Side-chain substitutions in a minibinder against a DinB-like protein

A loop tryptophan was the most distinctive residue of the site on the target, a DinB-like domain-containing protein from Chloroflexota. The site also included several arginines and an acidic stretch of helix.

Target sequence: MILVVAEAKEQFMSIPVEGQKDQLINNLERVRNDLIDAATSLSSDKRDEVFLGVWNVQHLIAHLIGWDHTNIRAAKDVLADQLPQFYAHHDRDWRTYNAELVAKYLQDNWDGLLSAAADSHHQLMAFLREIPAEEFDRDRGIRFRGWKVTIARLLQAEAEDEATHAKQVTDFRQRIEGQVQHRDGPVG

Starting binder, 68 residues: MLATVRAFLATGDEDSPAGLALKDYLGPHARVLFNYVRENAPTRPTREVVREFLAPRMDPEDIEEFLA

A model of the two together, with the target as the first chain:
Amino acid sequence: MILVVAEAKEQFMSIPVEGQKDQLINNLERVRNDLIDAATSLSSDKRDEVFLGVWNVQHLIAHLIGWDHTNIRAAKDVLADQLPQFYAHHDRDWRTYNAELVAKYLQDNWDGLLSAAADSHHQLMAFLREIPAEEFDRDRGIRFRGWKVTIARLLQAEAEDEATHAKQVTDFRQRIEGQVQHRDGPVG
Amino acid sequence: MLATVRAFLATGDEDSPAGLALKDYLGPHARVLFNYVRENAPTRPTREVVREFLAPRMDPEDIEEFLA
């Protein structure tokens, strides 16, 4: 799915702008659903196990909530012809920015955390649906170290990240199940 | 940054020194680059792959600066 988003970017210029918006929004919904499904398929006793740098799955979900809000602000900045504010907070290491988002949105209640992630995702999707399709990849002259910054390109980066995280969670779950899975040998 | 991309490709490790340098330089956009070069560079010269990746994403003068 994420590869479709990356490759479809090269084809975006030949697709009607309304179809480009719909494709981006559908891809974001799909990758978020895949990630949440992967996370909720983990047994509860594995939620605190670190598998991604210093993060467990709860940290990862808090990271999603933080980026939902960051992307809403970033899209508003782009529509105002401004470089998104989060670029100013990436000083030497973007990991510091992510750690602060995790700290802000992490909570001990699993169902509360999932509910917060659903709410922030809904806020982002509702906001994006109100933006005219022609604005998604309009080049407003905004650049970050040469990289063209548009709403569409921010969303593509987010979708790539979430698809990667969904795979990371799935791989973690399969490693754990492989460690305890002993069903083999002849079928009766 | 071309040399950094080549160093990244030697391991494919986003947390290697080269991967971290690319993340620092590109921020959230690094993931898109990592995925593209992993998929395309093994069979083609890295400079050519990176130039093709950057063409729709940067102005020509910024591309040449990145490739320097």

All structures were computed, and each outcome reflects how a predictive model rated the variant's interface, not a measurement. Each step was made from, and compared with, the best design so far, termed the reference. Residues belong to the binder unless assigned to the target.

Step 1. L20D with D62A was favored by the calculation and became the reference. In helix 2, Leu20 had only grazed target Arg95, whereas Asp20 formed a salt bridge with it. In helix 5, Ala62 rested against target Gly146 as Asp62 had. The new charge pair was a plausible cause, although neither substitution was tested alone.

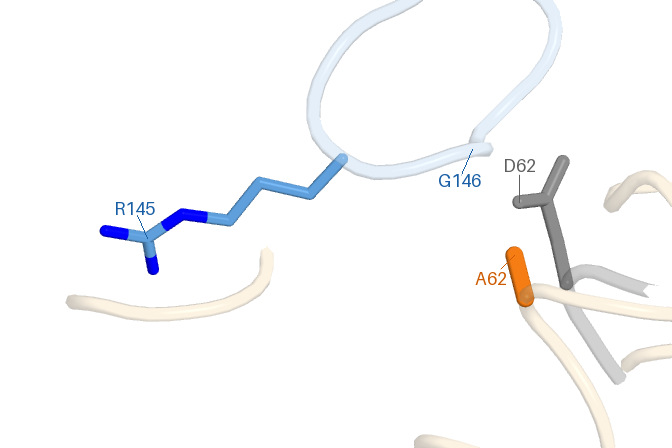
D62A near target Arg145 and Gly146, with the old side chain gray, the new one orange and target residues blue. Dashes in these pictures mark polar contacts in a single prediction; the discussion ignores those that don't recur across predictions.

Step 2. F53A with R57K, both in helix 4, ranked far lower. Ala53 lost the contact Phe53 had made with target Trp147, and Val32 shifted toward that ring from target Ala157 and Glu160. Lys57 kept the arginine's contacts but placed its positive charge near target Arg153. Lost packing and repulsion may both have contributed.

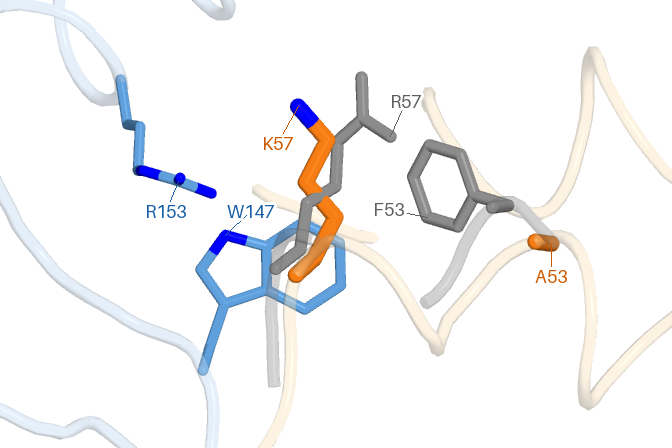
R57K and F53A with target Trp147 and Arg153.

Step 3. R31Q was predicted to be damaging. In helix 3, Arg31 had lain against target Glu160, Asp161 and Thr164, forming a salt bridge with the aspartate. Neutral glutamine kept the other contacts but lost the aspartate, suggesting that this acidic patch preferred a positive partner.

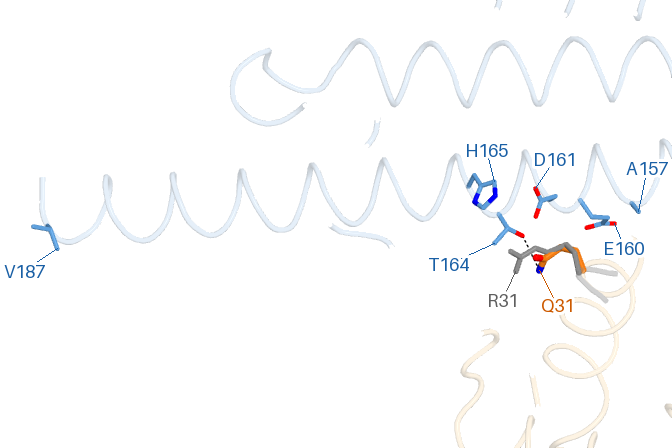
R31Q with target Glu160, Asp161 and Thr164.

Step 4. The calculation disfavored L26F. Leucine and phenylalanine at this helix 2 position both touched target Trp147, so the contacts did not explain the result.

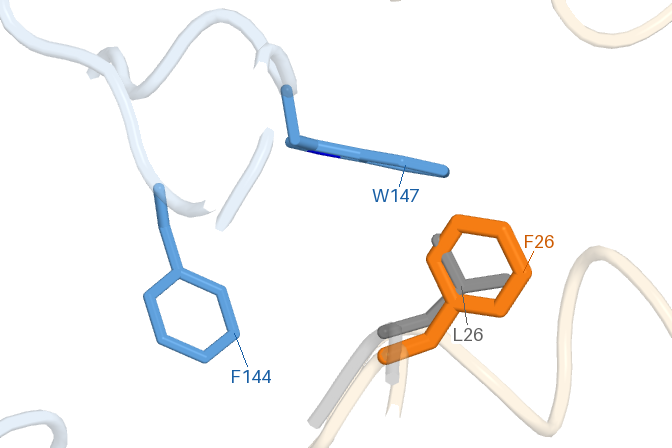
L26F with target Phe144 and Trp147.

Step 5. L26M with R57F ranked lower. Both positions stayed against target Trp147, and Phe57 also reached target Arg153. Elsewhere, packing was lost between Asp24 and target Arg92, and between Asp59 and target Arg143. The effects of the two substitutions could not be separated.

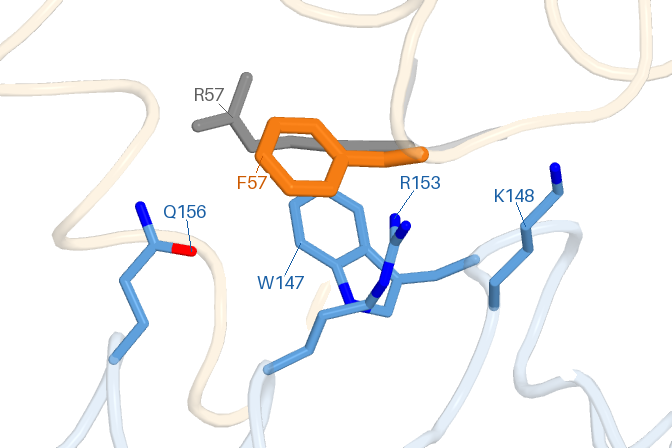
R57F with target Trp147, Lys148 and Arg153.

Step 6. Together, R31L, E39R and P56V were disfavored. Leu31 still touched target Asp161 but could not form the salt bridge, a likely cost given step 3. Arg39, in helix 3, gave up the glutamate's marginal contact with target Val5. Val56, in helix 4, preserved the proline's backbone hydrogen bond to target Arg153.

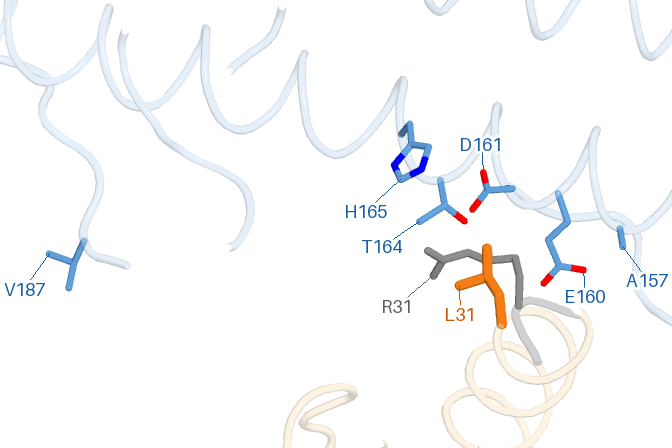
R31L with target Glu160, Asp161 and Thr164.

Step 7. Combining L26F and R31Q was predicted to be damaging, as each had been alone. Phe26 remained against target Trp147, while Gln31 lacked the salt bridge and only brushed target Asp161 and Thr164.

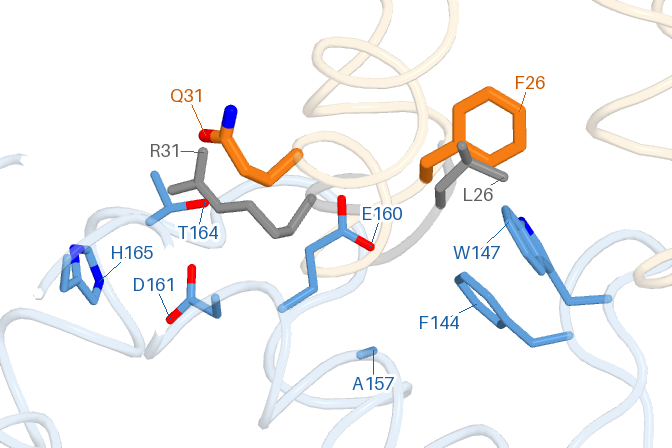
R31Q and L26F with target Phe144, Trp147, Asp161 and Thr164.

Step 8. F53R ranked lower. Unlike phenylalanine, arginine made no lasting contact with target Trp147, and Val32 shifted as in step 2. Leu54 gained contact with the tryptophan, apparently without compensating. This suggested that position 53 needed a hydrophobic side chain able to reach the ring.

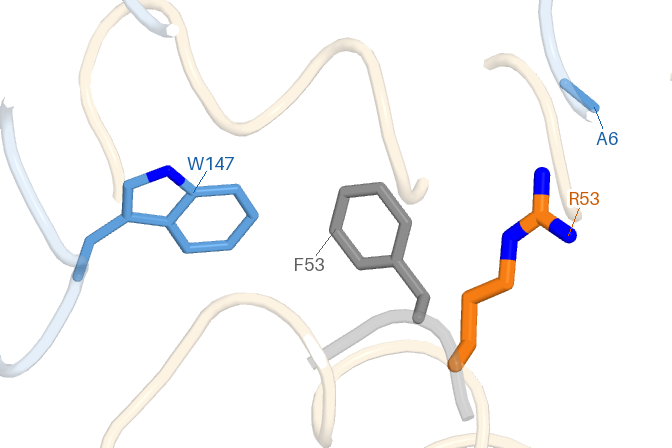
F53R with target Ala6 and Trp147.

Step 9. E14L was disfavored by the calculation. Neither residue at this loop position engaged the target steadily. Asp59 lost its packing against target Arg143, but the contacts offered no direct explanation.

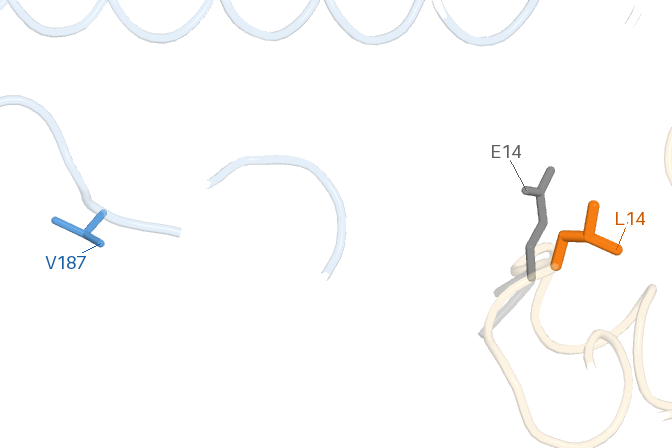
E14L with target Val187.

Step 10. R57N ranked far higher and was carried forward. Asparagine retained the arginine's contact with target Trp147 and its main-chain hydrogen bond with target Lys148, and added a hydrogen bond to target Arg153. A short, neutral amide that can accept a hydrogen bond probably suited this basic patch better than another positive charge.

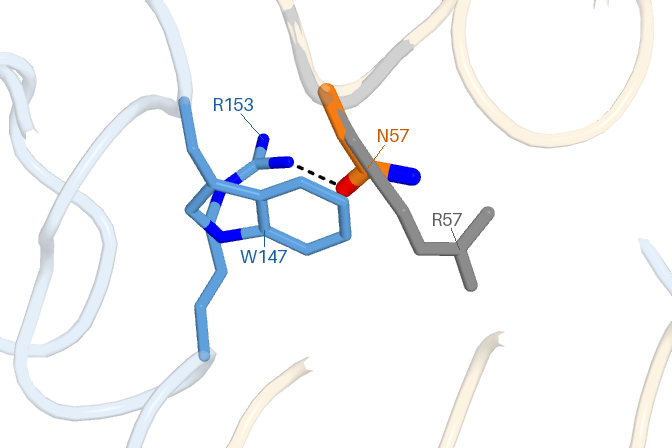
R57N with target Trp147 and Arg153.

Step 11. R31Q, N57R and A68R together were predicted to be severely damaging. Restoring Arg57 removed the hydrogen bond to target Arg153, and Gln31 lost the salt bridge to target Asp161. The terminal residue 68 had no stable target contact in either form. Steps 3 and 10 pointed to the first two substitutions as the likely causes.

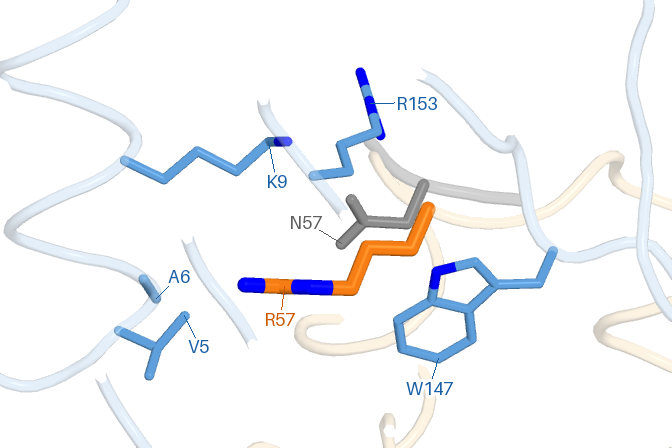
N57R with target Lys9, Trp147 and Arg153.

Step 12. The variant carrying D20V, D24G and H29N ranked lower. Removing the helix 2 aspartates abolished the salt bridges from Asp20 to target Arg95 and from Asp24 to target Arg92. In helix 3, Asn29 kept the histidine's interactions with target Trp147, but lost its hydrogen bond to target Tyr87 and its contact with target Leu154. Any of these losses could have mattered.

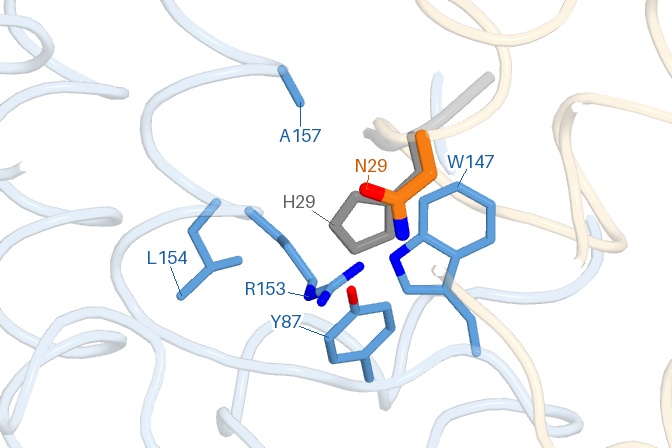
H29N with target Tyr87, Trp147 and Leu154.

Step 13. The calculation disfavored F8W with F34L. These positions, in helices 1 and 3, made no persistent target contact before or after. The interface gave no explanation, though the binder's own packing may have been disturbed.

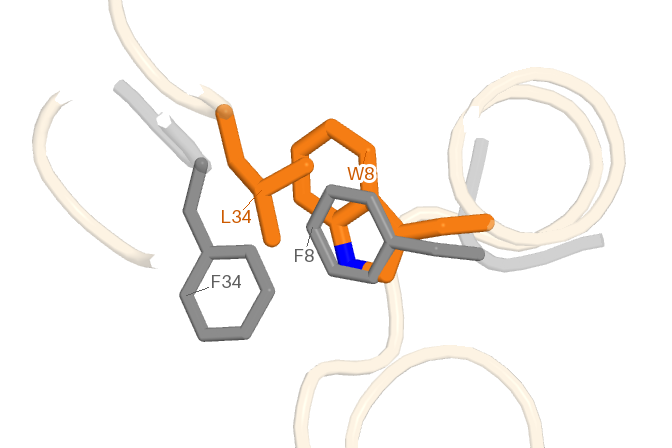
F8W and F34L, with no target residue close enough to be drawn.

Step 14. D24Y with V32W ranked far lower. Tyr24 exchanged the salt bridge to target Arg92 for contacts with target His90 and Arg145, including a new hydrogen bond to the latter. In helix 3, Trp32 lost the valine's contact with target Ala157 and reached target Trp147 and Gln156. Asp59 also lost its main-chain hydrogen bond with target Gly146. The missing charge, the added bulk or both may have outweighed the new contacts.

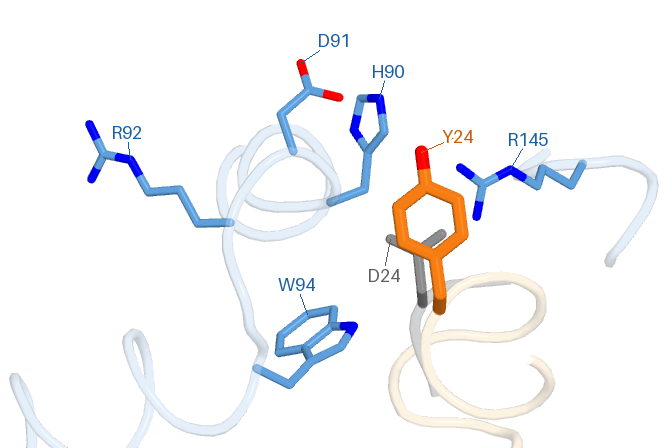
D24Y with target His90, Arg92 and Arg145.

Step 15. E39R, F53L and P56D were jointly predicted to be advantageous, and all entered the reference. Asp56 kept the backbone hydrogen bond to target Arg153 and added a salt bridge with target Lys9. Leu53 preserved hydrophobic contact with target Trp147, now joined by Val32 and Leu54, and Asn35 gained a hydrogen bond to target Thr164. Position 39 remained without a steady partner. The salt bridge was a plausible contributor but was not isolated. Asp59 lost its packing against target Arg143 here too, so that loss did not by itself mark a poorer design.

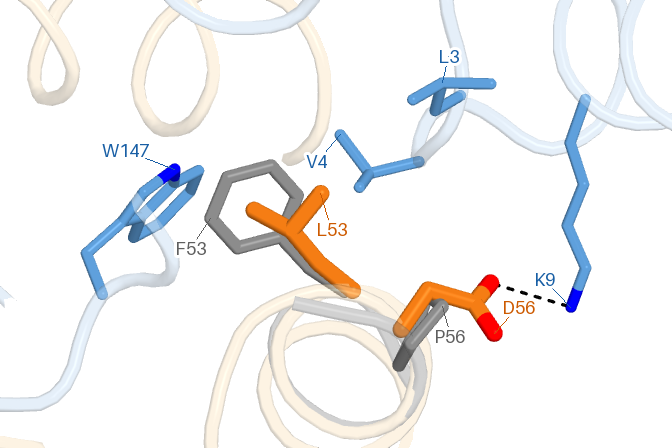
P56D and F53L with target Lys9 and Trp147.

Step 16. K23A with N57Y was strongly disfavored. In helix 2, Ala23 removed a positive charge near target Arg95 but lost a backbone hydrogen bond to target Trp94. Tyr57 lay against target Trp147 and Arg153 without the asparagine's hydrogen bonds to them, bonding instead to target Gln156, and Leu53 left the tryptophan. Step 10 made the loss of Asn57 a likely cause, although K23A could not be excluded.

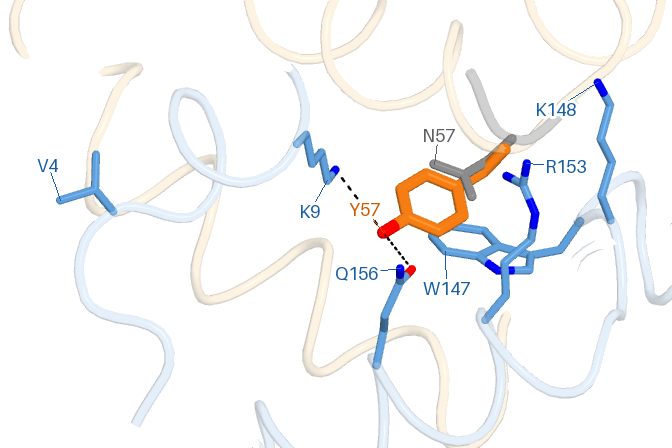
N57Y with target Trp147, Arg153 and Gln156.

The best design was that of step 15, which ranked far higher than the start and had a confidently predicted interface. It carried L20D, E39R, F53L, P56D, R57N and D62A.

Final sequence: MLATVRAFLATGDEDSPAGDALKDYLGPHARVLFNYVRRNAPTRPTREVVRELLADNMDPEAIEEFLA

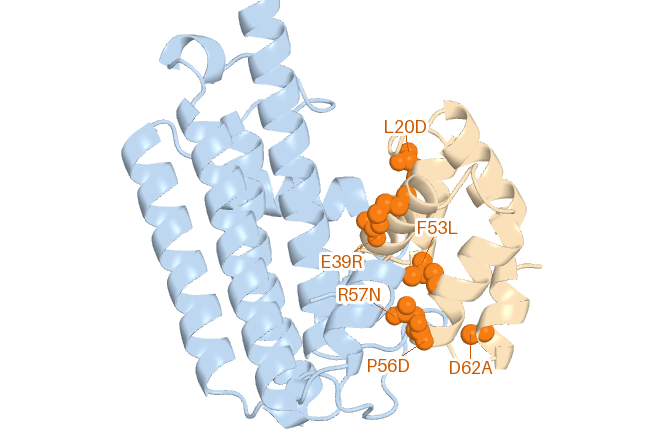
The final complex, with the target pale blue, the binder pale orange and side chains that differ from the start as orange spheres.

Overall, the predictions favored a binder that surrounded target Trp147 with largely hydrophobic side chains, including Leu26, Val32, Leu53, Leu54 and Met58, and matched the polar groups nearby. Single substitutions gave the clearest support to leucine at position 26, arginine at 31 opposite target Asp161, and a small, neutral hydrogen-bond acceptor at 57 beside target Arg153. Support for His29, and for aspartates at 20, 24 and 56 facing target Arg95, Arg92 and Lys9, came only from combined substitutions. The calculation disfavored neutralizing Arg31, phenylalanine at 26, alanine or arginine at 53, and basic or aromatic residues at 57, though several of these appeared only alongside other changes. It also disfavored pairing large aromatics at 24 and 32, so added contact alone was no assurance of tighter predicted binding.